User: What surface does this minibinder cover on its target, a DUF305 domain-containing protein from Actinomycetota?

Target: MWLRRPFTILLLLAAACGGDADAGPAPGDYFQQLLRVSETAHIQERGLRRELQSRLEDAPAGEDRMAVLAVFVDQSARLYEDVVDALRQLDPPQELAGAQRDYLEAWRSQLHLMRQVRDAGFPGPGPILDALEAPAFSDAAAETKVRCEDLQAAVTASGSDVDLVCDGRPS

Starting binder: MRRRVLWPILFSAAGAEFPEEMARFIREKLESGEPFSEEDYEEGVRIWNRILGPDGPEDRENLINIFLLLFRQD

The two are predicted to dock like this:
């Protein structure tokens, strides 16, 4: 039985800081919430990849490695579902709404493809190598990066110093 | 753009591409049916390091290891 918990996602606990009776959420609340979503996603993705490596090292045969991969894909899909849910719950300033929507849709497209991988199964290394070479997945990842960069530009133009780390490297 | 984000399931944080050279290397090993030798592992690492370059992701070693372990032959 592979680990299915503790990947409980804390992204649903991102509290809105709007409590002032005279004001709705300030733009700074959106930026901090967006940063928290990004940081949590990066941390959890890194954890999943490190666990994947550890379990692959311990797998005695190719069939066991395919089972390990199946657990990883299921856990990744759940993580991506939580990212999509967290992004959907954000309330962007009007000038960022379009970029936020496009970013969210790019994440939804990646989630859709990840669910297709999960549902198709893991018959062996050859078919997995074919899937890795398929342009649909690299195109979806590249689109997410482009939408991240567009959102980052809008965030920066709004005067925020939040870094979404669109290329996966801390600034 | 020098780098593209590849398949997010395995390279979610990376600016890495899954290049034809690495795919060819792995297909040759899969077709041979022989277990990965220590020399094969070292060659796979050299190919990945050449592709990712000095500006590769911070989790470079983790990604290289996942990929080589996933496709290793017993």

Model: It covers a largely helical surface. The binder's third helix follows the target from Arg46 to Arg65, its first helix lies by target Leu129 and Glu133, and its N-terminal loop reaches target Phe72 and Tyr80. All structures and binding changes here are computed predictions, not observations.

User: Taking that design as the parent sequence, would N62Q set binding back?

Model: No, predicted binding stands still, so the parent stays. In the third helix, binder Asn62 hydrogen-bonds to target Gln53 and the Arg49 backbone, and touches Arg50. The longer glutamine keeps only Arg49, still with a hydrogen bond, as the pose shifts.

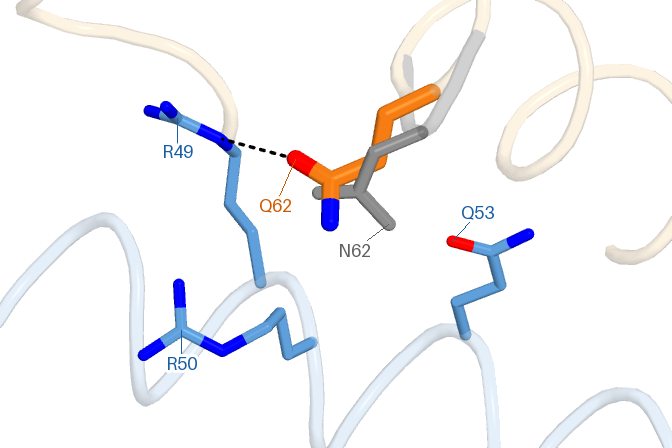
N62Q near target Arg49, Arg50 and Gln53, with the old side chain gray, the new one orange and target residues blue. The close-ups each come from a single predicted structure, whose polar contacts are dashed; the text goes by what most predictions agree on, which may be fewer bonds.

User: In which direction does L69I push binding?

Model: Sharply downward in the prediction, and it is dropped. Binder Leu69, on the same helix, rests against target Leu56 and Glu57, its backbone hydrogen-bonded to Arg65. The variant has no reliable pose. Isoleucine branches nearer the backbone, which may spoil the fit.

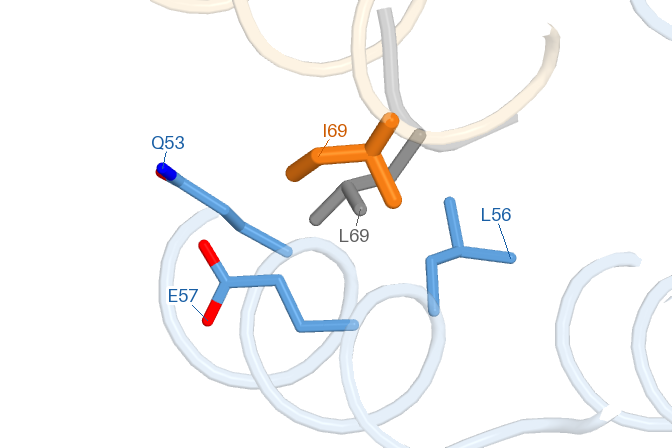
L69I near target Gln53, Leu56 and Glu57.

User: Is the R27L variant worse at binding than the parent sequence?

Model: Yes, it is predicted to be far worse. Binder Arg27, in the first helix, lies against target Leu129 and forms salt bridges with Asp130 and Glu133. Leucine cannot pair with those acids, which probably explains why no convincing pose emerges.

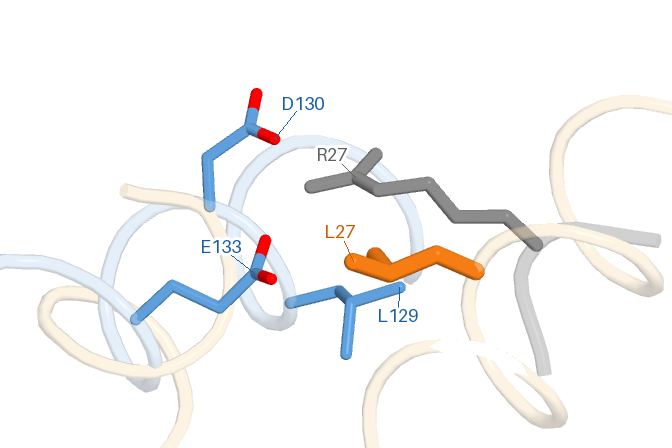
R27L laid onto the parent's pose, near target Leu129, Asp130 and Glu133.

User: Could F71W boost affinity for the target?

Model: No, it likely cuts affinity greatly. Binder Phe71 ends the third helix against target Pro125, Ile128, Leu129 and Leu132. The variant's placement is uncertain, but tryptophan may be too bulky for this hydrophobic patch.

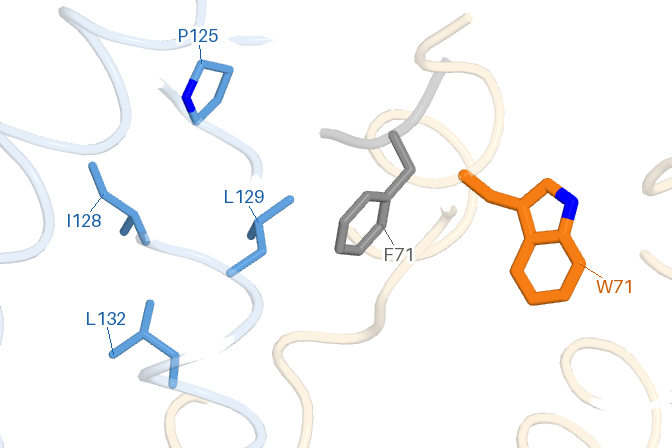
F71W near target Pro125, Ile128, Leu129 and Leu132.

User: Would L70V be a step backward?

Model: Yes, modelled binding worsens greatly. Binder Leu70 nestles against the target's Leu56 and Leu69. With valine there is no dependable pose; the shorter side chain perhaps cannot reach them.

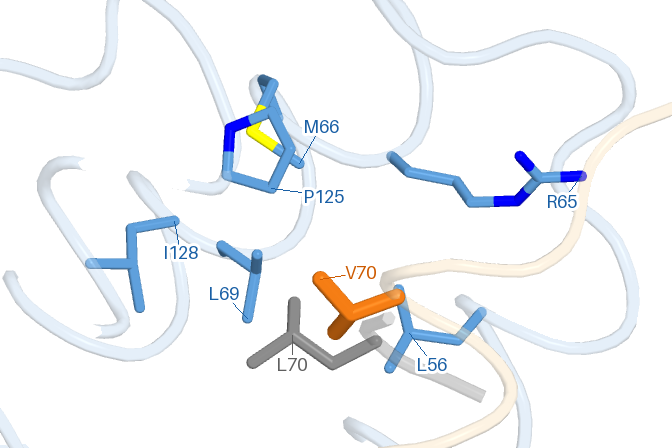
L70V near target Leu56, Arg65, Met66 and Leu69.

User: Which way does I66M move binding?

Model: Downward, by the prediction. Binder Ile66, midway along the third helix, sits against target Arg49, Leu52 and Gln53. Methionine is also hydrophobic but more flexible, and may fill that space less snugly, though its pose is too uncertain to tell.

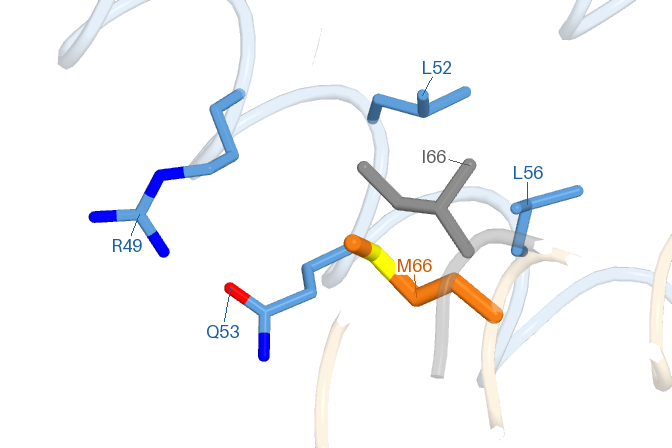
I66M near target Arg49, Leu52, Gln53 and Leu56.

User: Does the D59T variant bind worse than the parent sequence?

Model: Yes, much worse as computed. Early in the third helix, binder Asp59 touches target Arg46 and forms salt bridges with Arg49 and Arg50. Threonine brings no charge to this arginine cluster, a plausible reason the variant finds no settled pose.

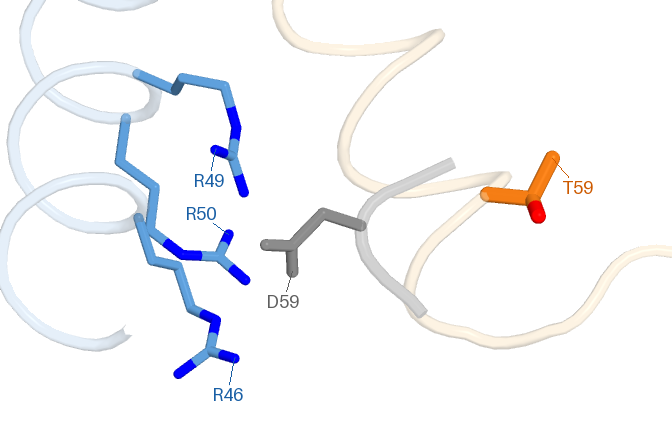
D59T laid onto the parent's pose, near target Arg46, Arg49 and Arg50.

User: Could L69R strengthen binding?

Model: No, a large loss is expected. Arginine might pair with target Glu57, but it replaces the binder leucine's hydrophobic contact with target Leu56. No trustworthy pose shows what it actually does.

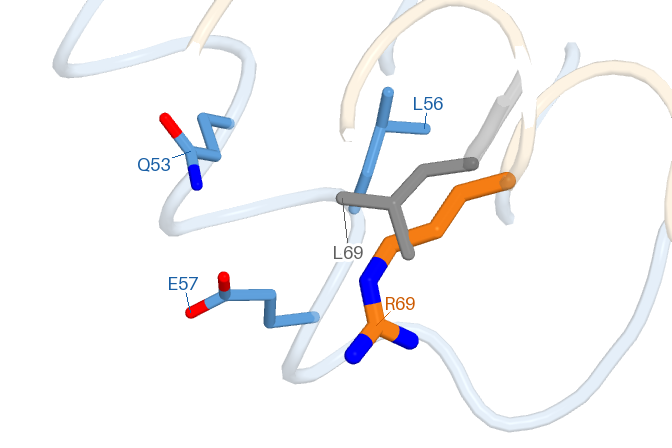
L69R near target Gln53, Leu56 and Glu57.

User: Would P8F be a setback?

Model: Yes, predicted binding worsens. Binder Pro8, in the N-terminal loop, lies against target Tyr80 and Gln110. Phenylalanine keeps Gln110 but trades Tyr80 for Met114 and Ala141. The pose shifts, and contacts elsewhere go, including binder Leu30 with target Pro125.

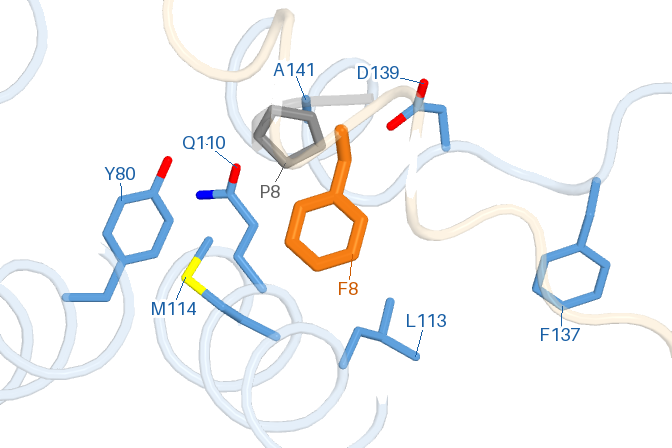
P8F near target Tyr80, Gln110, Met114 and Ala141.

User: Where does P8A take binding?

Model: Far downward in the model, with no clear pose. Alanine offers target Tyr80 and Gln110 less surface. Since both a larger and a smaller replacement lose, proline's rigid ring may be shaping the loop. The starting design remains the parent sequence.

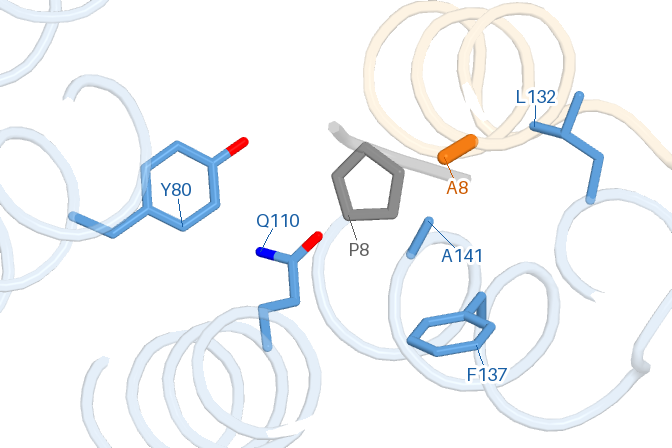
P8A laid onto the parent's pose, near target Tyr80 and Gln110.

User: Is the L68F variant a poorer binder than its parent?

Model: No, it is predicted to be better, and becomes the parent sequence. Neither leucine nor phenylalanine at this third-helix position touches the target steadily. The pose shifts, with binder Leu69 gaining target Gln53 and binder Asp59 losing target Arg46. These contacts don't explain the gain.

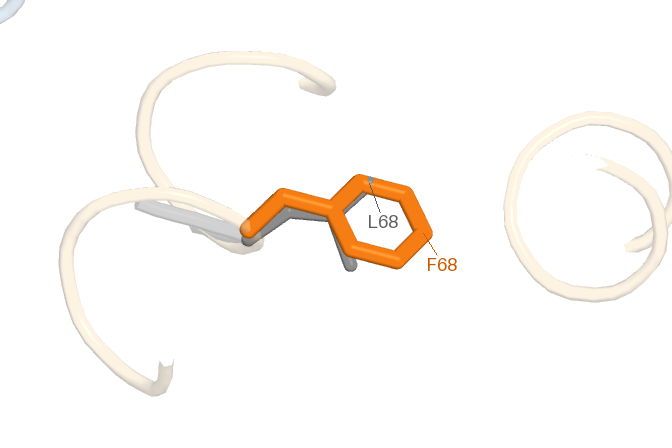
L68F, with no target residue close enough to be drawn.

User: Could E20A raise affinity?

Model: Yes, a large rise is predicted, and the edit joins L68F in the parent sequence. Binder Glu20, in the first helix, has no steady contact, and alanine only grazes target Leu132 and Glu133. Removing a negative charge near Glu133 may ease repulsion. The pose also shifts: binder Arg2 reaches target Asp163, and binder Arg3 reaches target Leu35 and Val162, while binder Ala23 and Leu30 lose contacts.

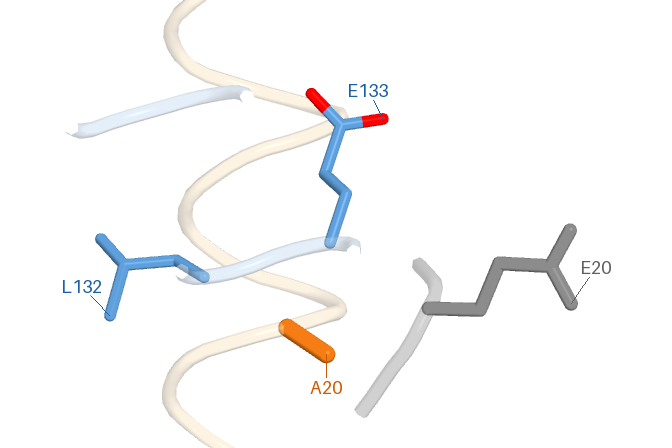
E20A near target Leu132 and Glu133, with the old binder laid onto the new pose.

User: Would R2K be a step backward?

Model: No, computed binding holds steady, and the parent stays. At the binder's N-terminus, Arg2 touches target Asp163, while lysine touches Asp161 instead. Either positive side chain seems to suit this acidic loop.

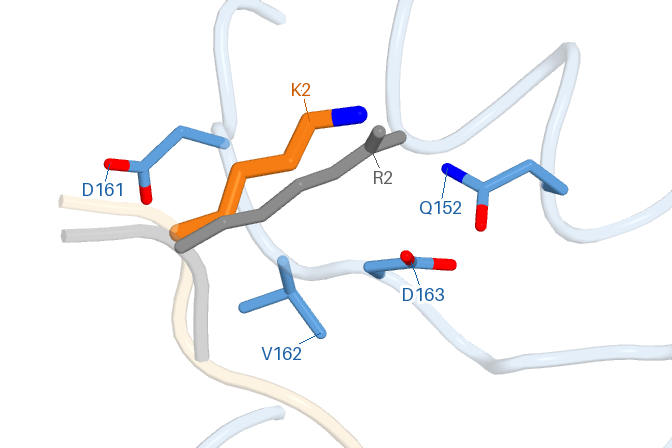
R2K near target Asp161, Val162 and Asp163.

User: In which direction does L69R push binding in this parent sequence?

Model: Downward, the model predicts, so leucine stays. This time there is a pose: arginine keeps target Leu56 and Glu57, adds Gln53, and forms a salt bridge with Glu57. Other contacts come and go, with binder Asn62 losing its hydrogen bond to the target Arg49 backbone. The new salt bridge apparently cannot make up for replacing leucine.

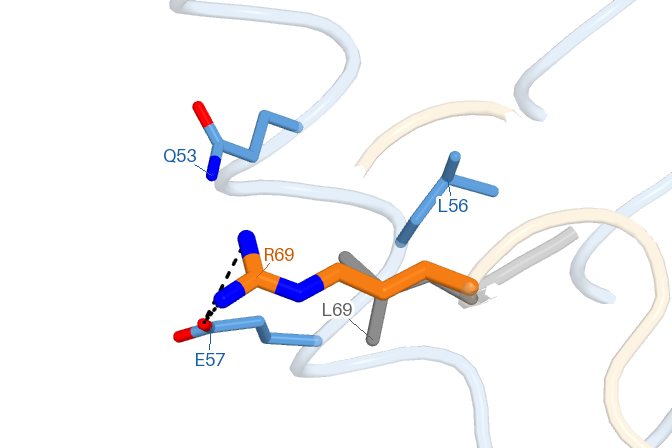
L69R near target Gln53, Leu56 and Glu57.

User: Does the P19L variant bind worse than the parent sequence?

Model: No, it is modelled to bind better, and the edit is carried forward. In the first helix, binder Pro19 only brushes target Leu132, whereas leucine settles against it, a hydrophobic match that may explain the gain. The N-terminal loop's contacts also change: binder Leu6 gains target Val165 and Leu10 gains Phe72, while backbone hydrogen bonds to target Glu45 disappear.

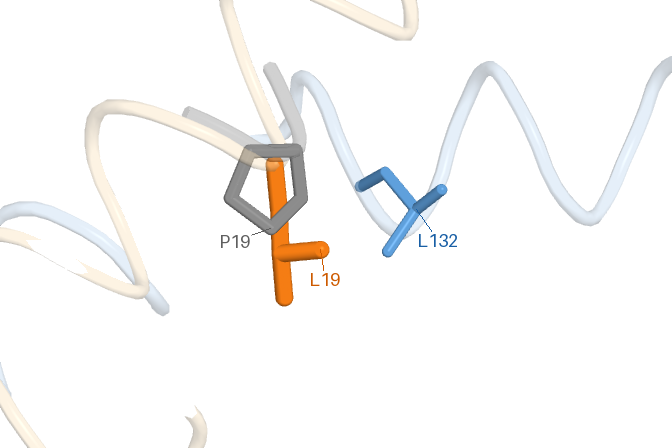
P19L near target Leu132.

User: Could L70I boost affinity?

Model: No, it likely stays level, and the parent is kept. Binder Leu70 now touches target Leu56, Arg65, Met66 and Leu69. Isoleucine keeps both leucines and makes a backbone hydrogen bond to Arg65. Size may matter more than branching here, though valine's loss came in a different parent.

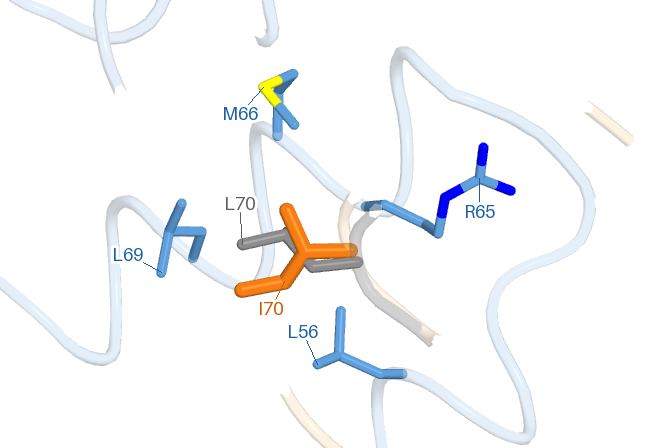
L70I near target Leu56, Arg65, Met66 and Leu69.

User: Would A23L set the binder back?

Model: No, predicted binding holds about even, so alanine stays. Binder Ala23, in the first helix, meets target Leu132 and Glu133. Leucine adds Leu129, but binder Leu19 loses target Leu132, so the changes may cancel.

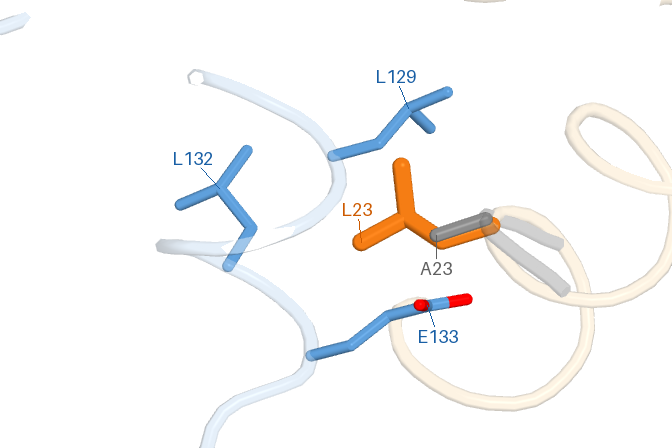
A23L near target Leu129, Leu132 and Glu133.

User: Which way does V5I push binding?

Model: Neither way; the prediction stays put, as does the parent. Binder Val5, in the N-terminal loop, now rests on target Leu34, Leu35 and Leu164, with a backbone hydrogen bond to Asp163. Isoleucine keeps all this and adds Val162, suggesting that valine already fills the spot adequately.

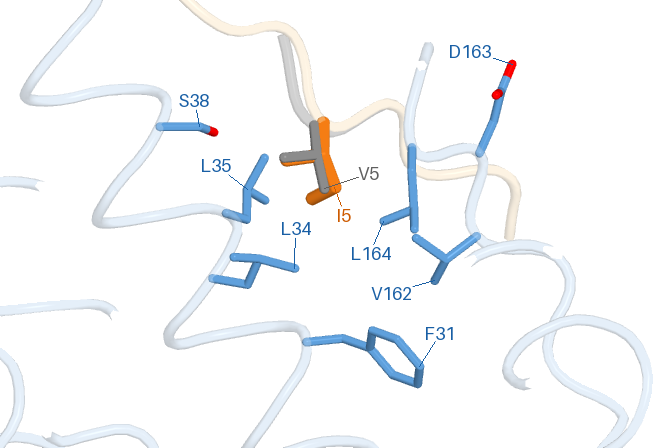
V5I near target Leu34, Leu35, Val162, Asp163 and Leu164.

User: Which design comes out best overall?

Model: The one carrying L68F, E20A and P19L. It is predicted to bind far better than the start, with a confidently modelled interface.

Final binder: MRRRVLWPILFSAAGAEFLAEMARFIREKLESGEPFSEEDYEEGVRIWNRILGPDGPEDRENLINIFFLLFRQD

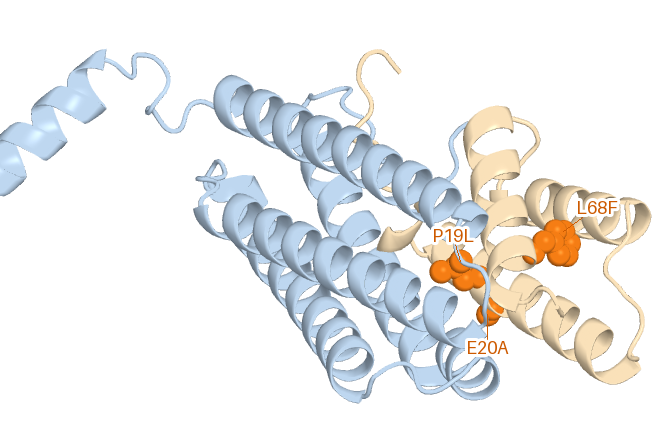
The final complex, with the target pale blue, the binder pale orange and side chains that differ from the start as orange spheres.

User: What does this target want from a binder?

Model: The predictions favor hydrophobic side chains of well-matched shape, flanked by complementary charges. On the binder's third helix, that means Ile66, Leu69 and leucine or isoleucine at 70 along the target's Leu52–Leu56 surface, with Phe71 on target Pro125, Ile128 and Leu129. Binder Asp59 should stay acidic for the target's arginine cluster, and binder Arg27 basic for target Asp130 and Glu133. Near target Leu132 and Glu133, they favor leucine at binder position 19 and alanine over glutamate at 20. Phenylalanine at 68 helps without steady contact.

The binder's N-terminal loop ends up on a different surface from where it starts, with Val5 on target Leu34 and Leu35, and Trp7 among target Val37, Tyr103 and Trp107. Trp7 is never edited, and binder Pro8 is preferred only on evidence from the starting pose.

The predictions argue against removing the charges at binder positions 27 and 59, shrinking 70 to valine, enlarging 71 to tryptophan, putting methionine at 66, or using isoleucine or arginine at 69. Extra contacts alone, as at 5 and 23, bring no clear predicted gain.